A surface that mixes exposed hydrocarbon with charged side chains poses a double problem: a binder must cover the oily part without stranding charges away from water or a partner. Here that surface belonged to the PTS system cellobiose-specific IIA component from Spiroplasma, and the design was a 68-residue minibinder.

Target sequence: MKQINFEEISFGIITFAGMAKSNGIMAIKSAKEGKIREARNLITEAEQNLVEAEKTHMDVIQQEAQGVKHQIPVLFMHAEDQMMTSQMVVELAKEFIDLYEKLLAKKVID

Starting binder: DDDDLDFTPAQREVVDRLDEAYERGDPELRELVDDVRRLVRRAPRMGNIELVLGVVQEIVAELERAAQ

Computed backbone of the complex, before any changes:
């Protein structure tokens, strides 16, 4: 069974989650500027980054399902928190893109 | 309206502005105002209230201008 390096896994999760959050925030900005296609491309990138964060997290879940017990460091809890927070930002960004698209269609913004 | 039991003052102000835009505005914008209102109501449960209020305040200003 492969030894888990919690520091390496935690920084990997934080990195991918951070990239996804950044993609989501930039997607909202692009939608505000009327760049709806660009905004949706950024959401696709965000979701790909969240998949990478989830893959890294799943290695720990799989070992625990097989009976391996770990002492979970605080950094890993922080990484999980960042992953969940970033997922929520991406979902909110999708809602805002939909709103900006409707605003453009009704000429409330240019 | 009856879903705003625990709004902060900032959320309440935004909801009140949306309600006024709804009543004064062009009827074809009402669905859009309702979409924004629903988002404001869901936002506290998603744990991202500062992001939502920041973006929504800009959208509300645009809707208010369109309602004039």
């Amino acid at each position: 069974m492969k030894q888990i390096n919690f520091e390496e896994i935690s920084f990997g999760i934080i990195t991918f989650a951070g990239m996804a959050k950044s993609n989501g925030i930039m997607a909202i900005k692009s939608a505000k500027e009327g760049k709806i296609r660009e905004a949706r491309n950024l959401i696709t990138e965000a979701e790909q980054n969240l998949v990478e964060a989830e893959k890294t997290h799943m290695d720990v879940i799989q070992q625990e399902a097989q009976g391996v017990k770990h002492q979970i460091p605080v950094l890993f809890m922080h990484a999980e928190d960042q992953m969940m927070t970033s997922q929520m930002v991406v979902e909110l960004a999708k809602e805002f893109i939909d709103l900006y698209e409707k605003l453009l269609a009704k000429k409330v913004i240019d | 309206d009856d879903d705003d039991l625990d709004f902060t003052p900032a959320q309440r102000e935004v909801v009140d502005r949306l309600d006024e835009a709804y009543e004064r505005g062009d009827p074809e914008l009402r669905e859009l105002v309702d979409d924004v209102r629903r988002l404001v109501r869901r936002a506290p449960r998603m744990g991202n209230i500062e992001l939502v209020l920041g973006v929504v305040q800009e959208i509300v200003a645009e809707l208010e201008r369109a309602a004039q």

Binder helices 2 and 3 lay across a hydrophobic patch formed by target I28, L92, F96, L99, Y100 and L103, bordered by target K32, E95, K102 and K106. All structures and binding outcomes here were predicted, not measured. Each binder variant was compared with the reference, the best design up to that point.

## Variant 1

The mutations were E to R at position 28, L to K at position 51 and E to D at position 62. Predicted affinity was far below that of the starting reference. Binder L51 had rested on target I28 and binder E62 on target I109, while binder E28 grazed target K106. No reliable complex emerged. Placing positive charges beside a hydrophobic patch and a lysine may have been costly.

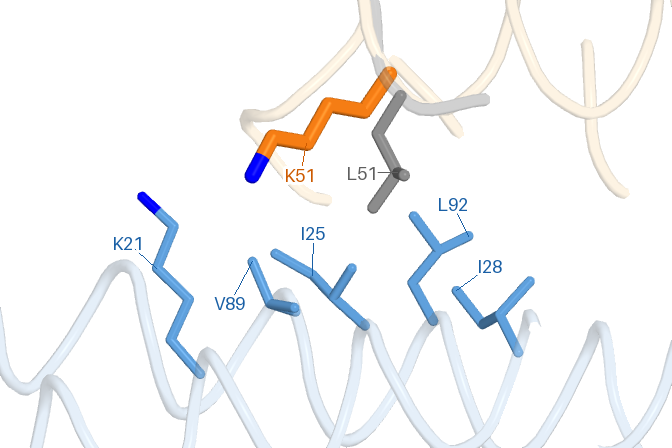
L to K at position 51, with the old side chain gray, the new one orange and target residues, including I25, I28 and V89, blue. The close-ups each come from a single predicted structure, whose polar contacts are dashed; the text follows the consensus of the predictions, so the two can differ.

## Variant 2

Changing L to M at position 32 and N to L at position 48 left modelled affinity about the same. Binder M32 kept target L103 and exchanged target K102 for K106 and V108. Binder L48 touched target M88 and V89 as well as L92. Binder L29 and M46 lost contacts, perhaps cancelling these gains, and the reference stayed.

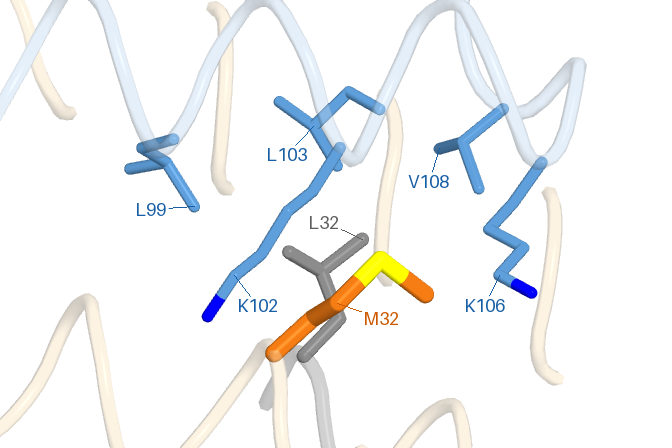
L to M at position 32, with target K102, L103, K106 and V108.

## Variant 3

Together, V to T at position 36, E to A at position 62 and L to Q at position 63 were predicted to be strongly affinity-reducing. Binder V36 had covered target L99, and binder L63 lay at the edge of target L103 and V108. Making both polar plausibly disfavored burial, but the new pose was too uncertain to tell.

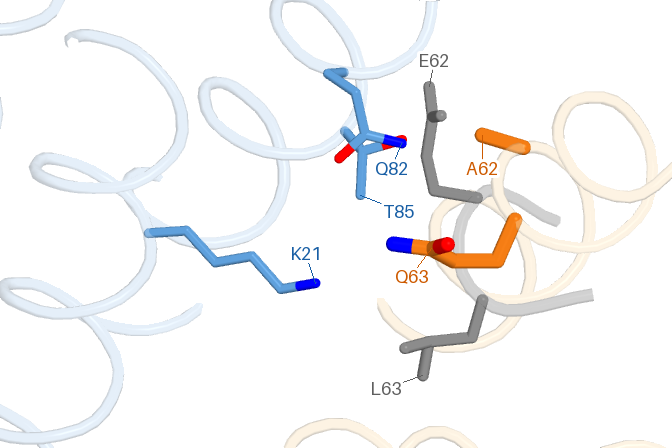
E to A at position 62 and L to Q at position 63, with the old binder overlaid on the new pose and target K21, Q82 and T85.

## Variant 4

With L to W at position 39 and V to L at position 52, computed affinity was much lower. Both original side chains had pressed against target F96, one from each binding helix. The variant had no dependable pose, possibly because two larger residues overfilled the space around that ring.

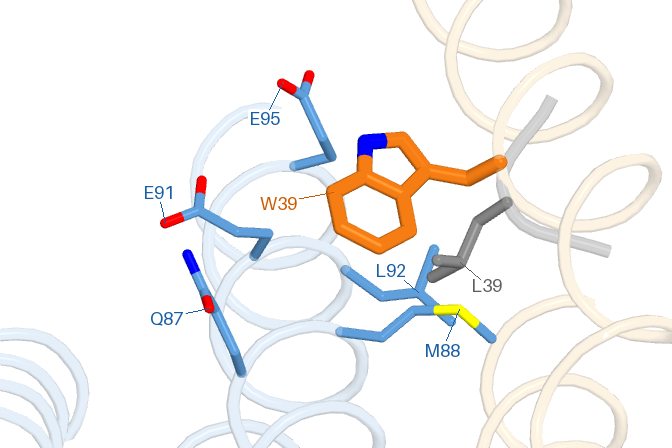
L to W at position 39, with the old binder overlaid on the new pose and target M88, E91, L92 and E95.

## Variant 5

Mutating R to Q at position 24, L to F at position 32 and L to Q at position 63 sharply lowered predicted affinity. Binder R24, on helix 1, had no steady partner, whereas binder L32 had leaned on target K102 and L103. A rigid ring there or polarity at position 63 could explain the loss, though the model offered no trustworthy new contacts.

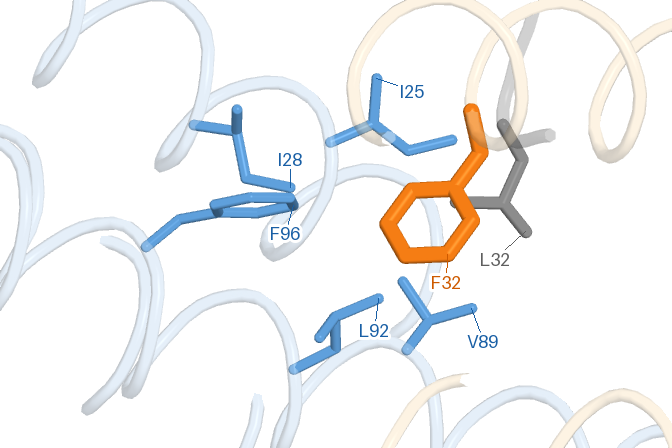
L to F at position 32, with the old binder overlaid on the new pose and target I25, I28, L92 and F96.

## Variant 6

The combination of D to W at position 35, V to M at position 55 and A to W at position 66 was modelled as a large loss of affinity. It removed the acid that paired with target K102 and added bulk where binder V55 had met target I28, F96 and Y100, and where binder A66 had met target V108. Crowding was plausible, but the binder could not be placed with confidence.

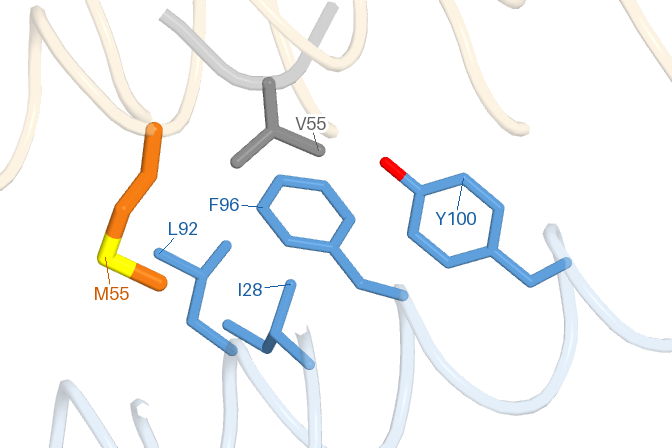
V to M at position 55, with target I28, L92, F96 and Y100.

## Variant 7

With R to K at position 42 and E to A at position 62, predicted affinity was higher than the reference's. Binder K42 kept the salt bridge to target E95 and also lay against that residue. Binder A62 only brushed target V108 and I109, where glutamate had contacted I109. Either a closer lysine fit or removing charge from a hydrophobic loop may have helped. Both mutations entered the reference.

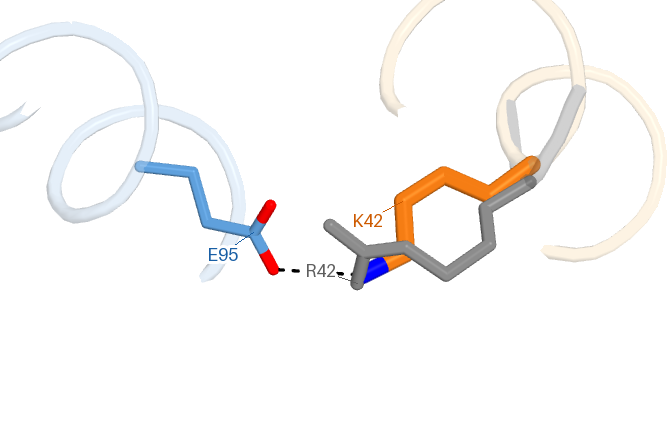
R to K at position 42, with target E95.

## Variant 8

Changing E to M at position 28 greatly lowered computed affinity. In the new reference, binder E28 on helix 2 formed a salt bridge with target K106. Methionine still touched that lysine but offered no opposite charge, suggesting that nonpolar contact was a poor substitute here.

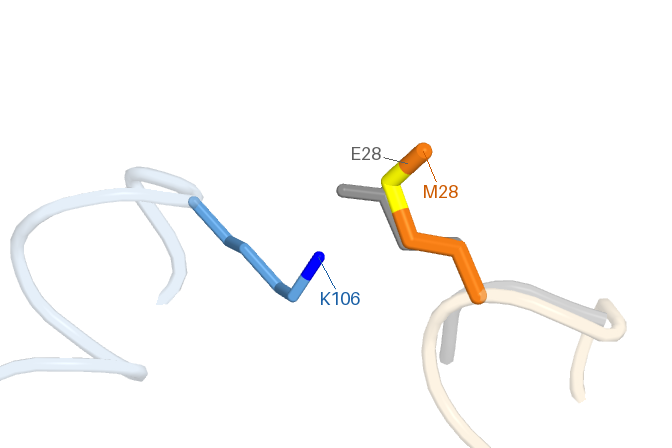
E to M at position 28, with target K106.

## Variant 9

The pairing of E to D at position 28 with L to F at position 51 was roughly affinity-neutral in the prediction. The shorter acid scarcely reached target K106, while binder F51 spread over target I28, V89 and L92, where leucine had held only V89. The retained negative charge or the broader ring may have offset the lost salt bridge. Neither mutation was kept.

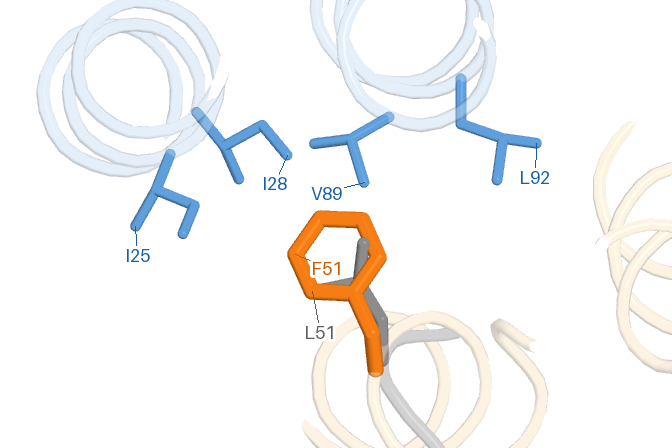
L to F at position 51, with target I25, I28, V89 and L92.

## Variant 10

After N to D at position 48, expected affinity was far lower. This helix 3 residue left target L92 for a salt bridge with target K21, and binder L51 lost target V89. Since the two side chains are similar in size, the likely cost was charge beside a hydrophobic surface, which the new ion pair did not repay.

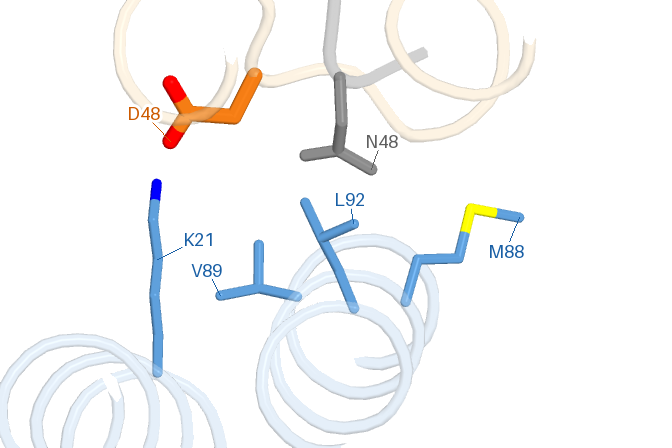
N to D at position 48, with target K21, M88, V89 and L92.

## Variant 11

Mutating L to I at position 39 and I to Y at position 59 cut predicted affinity severely. Binder L39 had contacted target E95 and F96, and binder I59 target Y100 and L103. No convincing pose remained. Earlier branching at 39 or a bulky phenol at 59 may have spoiled the fit.

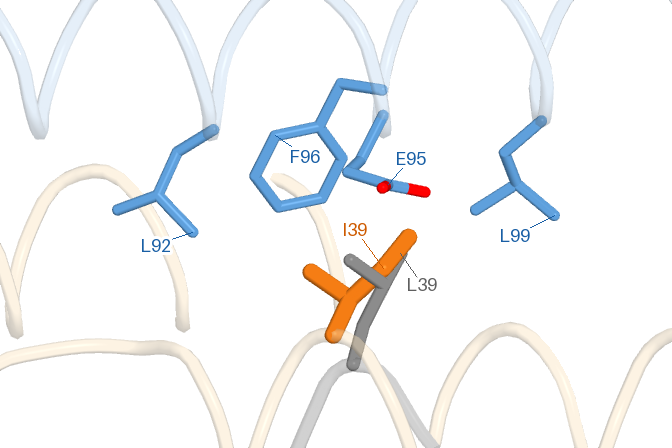
L to I at position 39, with target L92, E95, F96 and L99.

## Variant 12

Taken together, K to Y at position 42, L to F at position 51 and I to Y at position 59 were computed to be strongly affinity-reducing. Binder position 42 lost the charge that paired with target E95, and the pose became uncertain. Because binder F51 had been tolerated in variant 9, suspicion fell on the tyrosines.

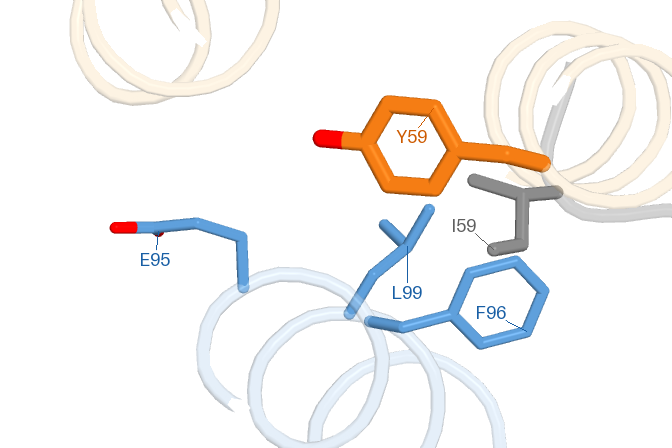
I to Y at position 59, with the old binder overlaid on the new pose and target E95, F96 and L99.

## Variant 13

With N to Q at position 48, modelled affinity was higher. Glutamine kept target L92 and reached target V89, while binder L32 regained target K102 and binder L63 settled against target V108. The extra methylene probably extended packing without introducing charge. This variant became the reference.

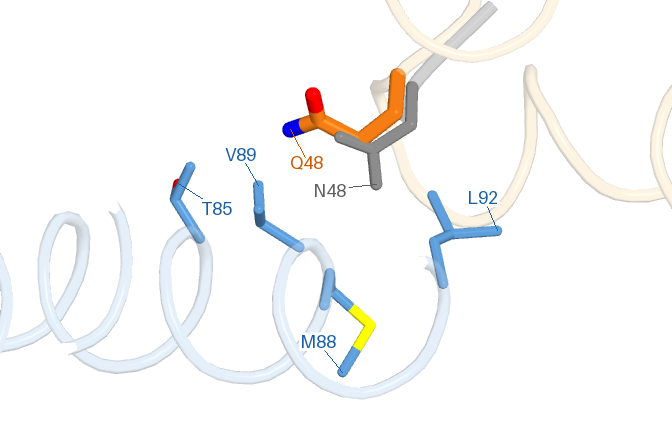
N to Q at position 48, with target T85, M88, V89 and L92.

## Variant 14

Changing V to L at position 55 and L to Y at position 63 lowered predicted affinity by a wide margin. Binder V55 had nestled among target I28, F96 and Y100, and binder L63 against target V108. As in variant 6, a larger residue at 55 accompanied an unreliable pose, hinting at limited room, although neither variant isolated it.

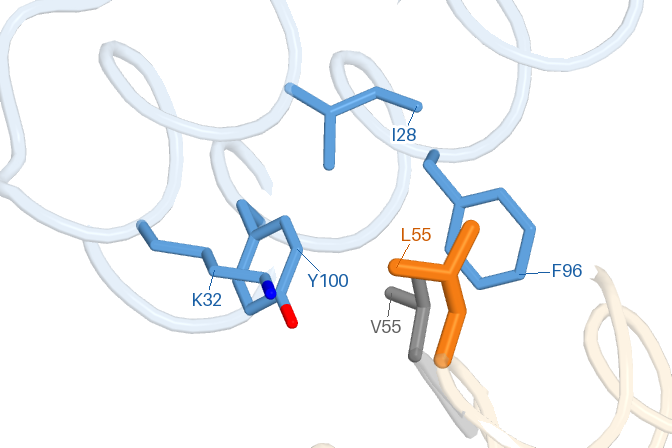
V to L at position 55, with target I28, K32, F96 and Y100.

## Variant 15

The set of D to S at position 1, V to T at position 36 and P to K at position 44 was predicted to be affinity-enhancing. Binder positions 1 and 44 had no steady target contact before or after, and binder T36 touched target L99 less than valine had. Salt bridges appeared from binder E31 to target K102 and from binder K42 to target E91, while binder V52 and L63 each lost some packing. The contacts did not reveal which mutation helped, and all three were carried forward.

The reference now held both T36 and A62, making Q63 the likeliest liability in variant 3, though the backgrounds differed.

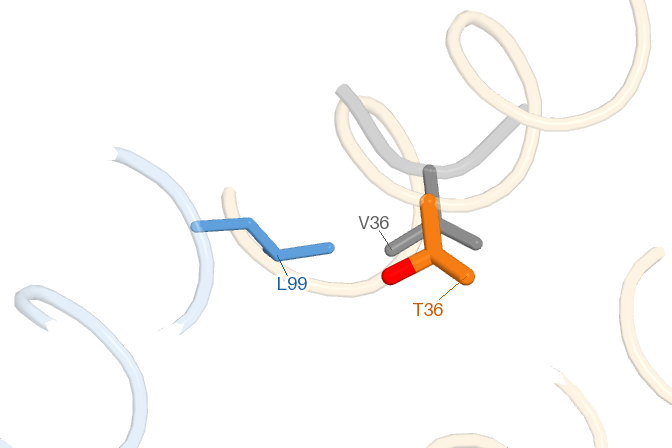
V to T at position 36, with target L99.

## Variant 16

With D to I at position 35 and A to W at position 62, computed affinity fell far below the reference's. Isoleucine could not replace the salt bridge from binder D35 to target K102, and tryptophan added bulk near target V108 and I109. Either could have contributed, as no pose was well defined.

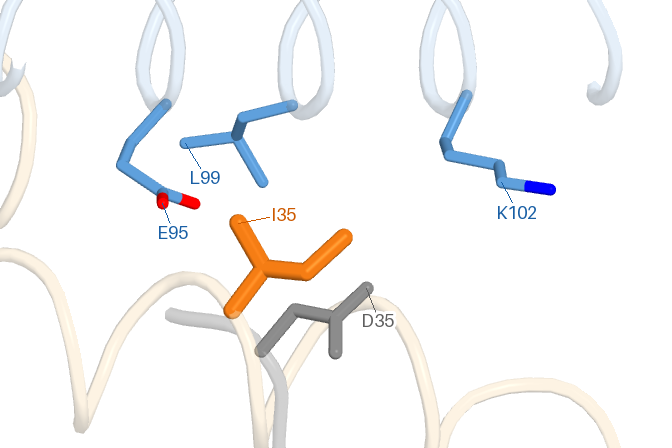
D to I at position 35, with target E95, L99 and K102.

## Variant 17

On its own, A to F at position 62 greatly reduced predicted affinity. Alanine had only skimmed target V108 and I109, yet phenylalanine left no credible complex. A rigid aromatic ring apparently did not fit beside this loop, which would also account for variant 16.

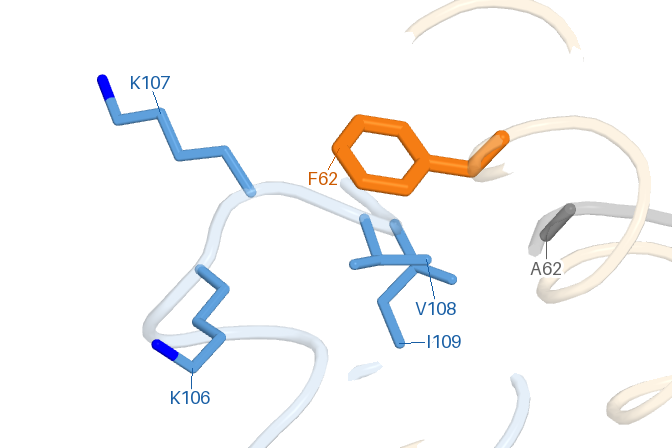
A to F at position 62, with target K106, K107, V108 and I109.

## Variant 18

Combining L to V at position 39 with E to A at position 58 was about neutral for modelled affinity. Binder V39 retained target E95 and F96, while position 58 gave up its salt bridge to target K32. Binder T36 and I59 closed onto target L99, perhaps compensating, although binder E31 lost target K102 and binder L51 lost target I25. The reference was unchanged.

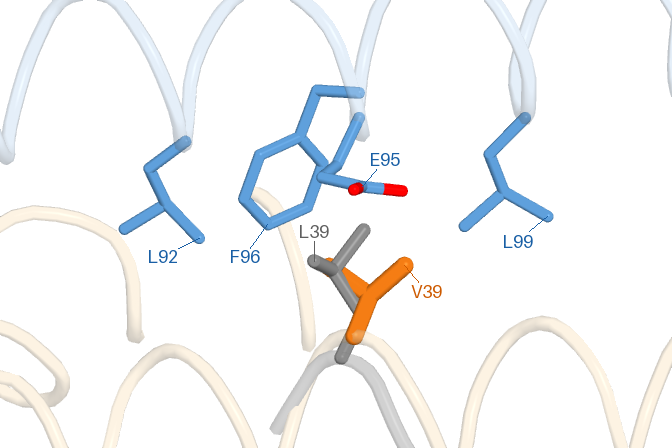
L to V at position 39, with target L92, E95, F96 and L99.

## What the predictions favored

The best design was variant 15, predicted to bind far better than the start. It carried the new residues S1, T36, K42, K44, Q48 and A62.

Final binder: SDDDLDFTPAQREVVDRLDEAYERGDPELRELVDDTRRLVRKAKRMGQIELVLGVVQEIVAALERAAQ

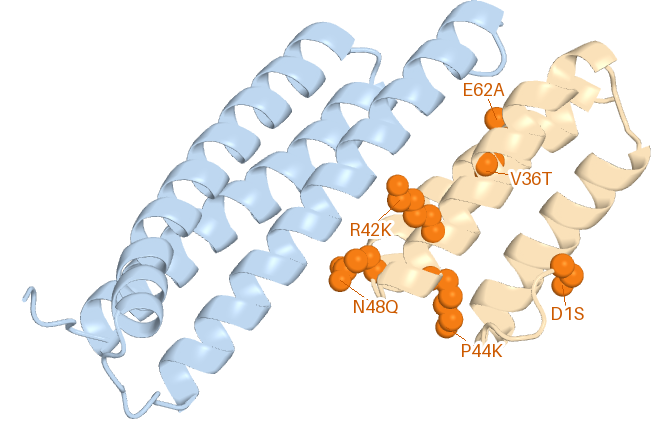
The final complex, with the target pale blue, the binder pale orange and side chains that differ from the start as orange spheres.

The predictions favored a center of modest aliphatic side chains, with binder L39, V52, V55, V56 and I59 surrounding target F96 and binder L32 covering target L103. Binder M46, Q48 and L51 covered the patch around target V89 and L92, where neutral glutamine at 48 did better than asparagine and a ring at 51 appeared tolerable.

At the rim, they favored complementary charges: binder R38 and K42 facing target E95, with K42 also reaching target E91, binder E31 and D35 facing target K102, and an acid at binder position 28 near target K106. The bridge from binder E58 to target K32 seemed more dispensable.

The clearest binder changes to avoid were methionine at 28, aspartate at 48 and phenylalanine at 62. With less certainty, because they came only in combinations, the predictions also disfavored extra bulk at 39, 52, 55 and 59, a polar residue at 63, and loss of the acid at 35.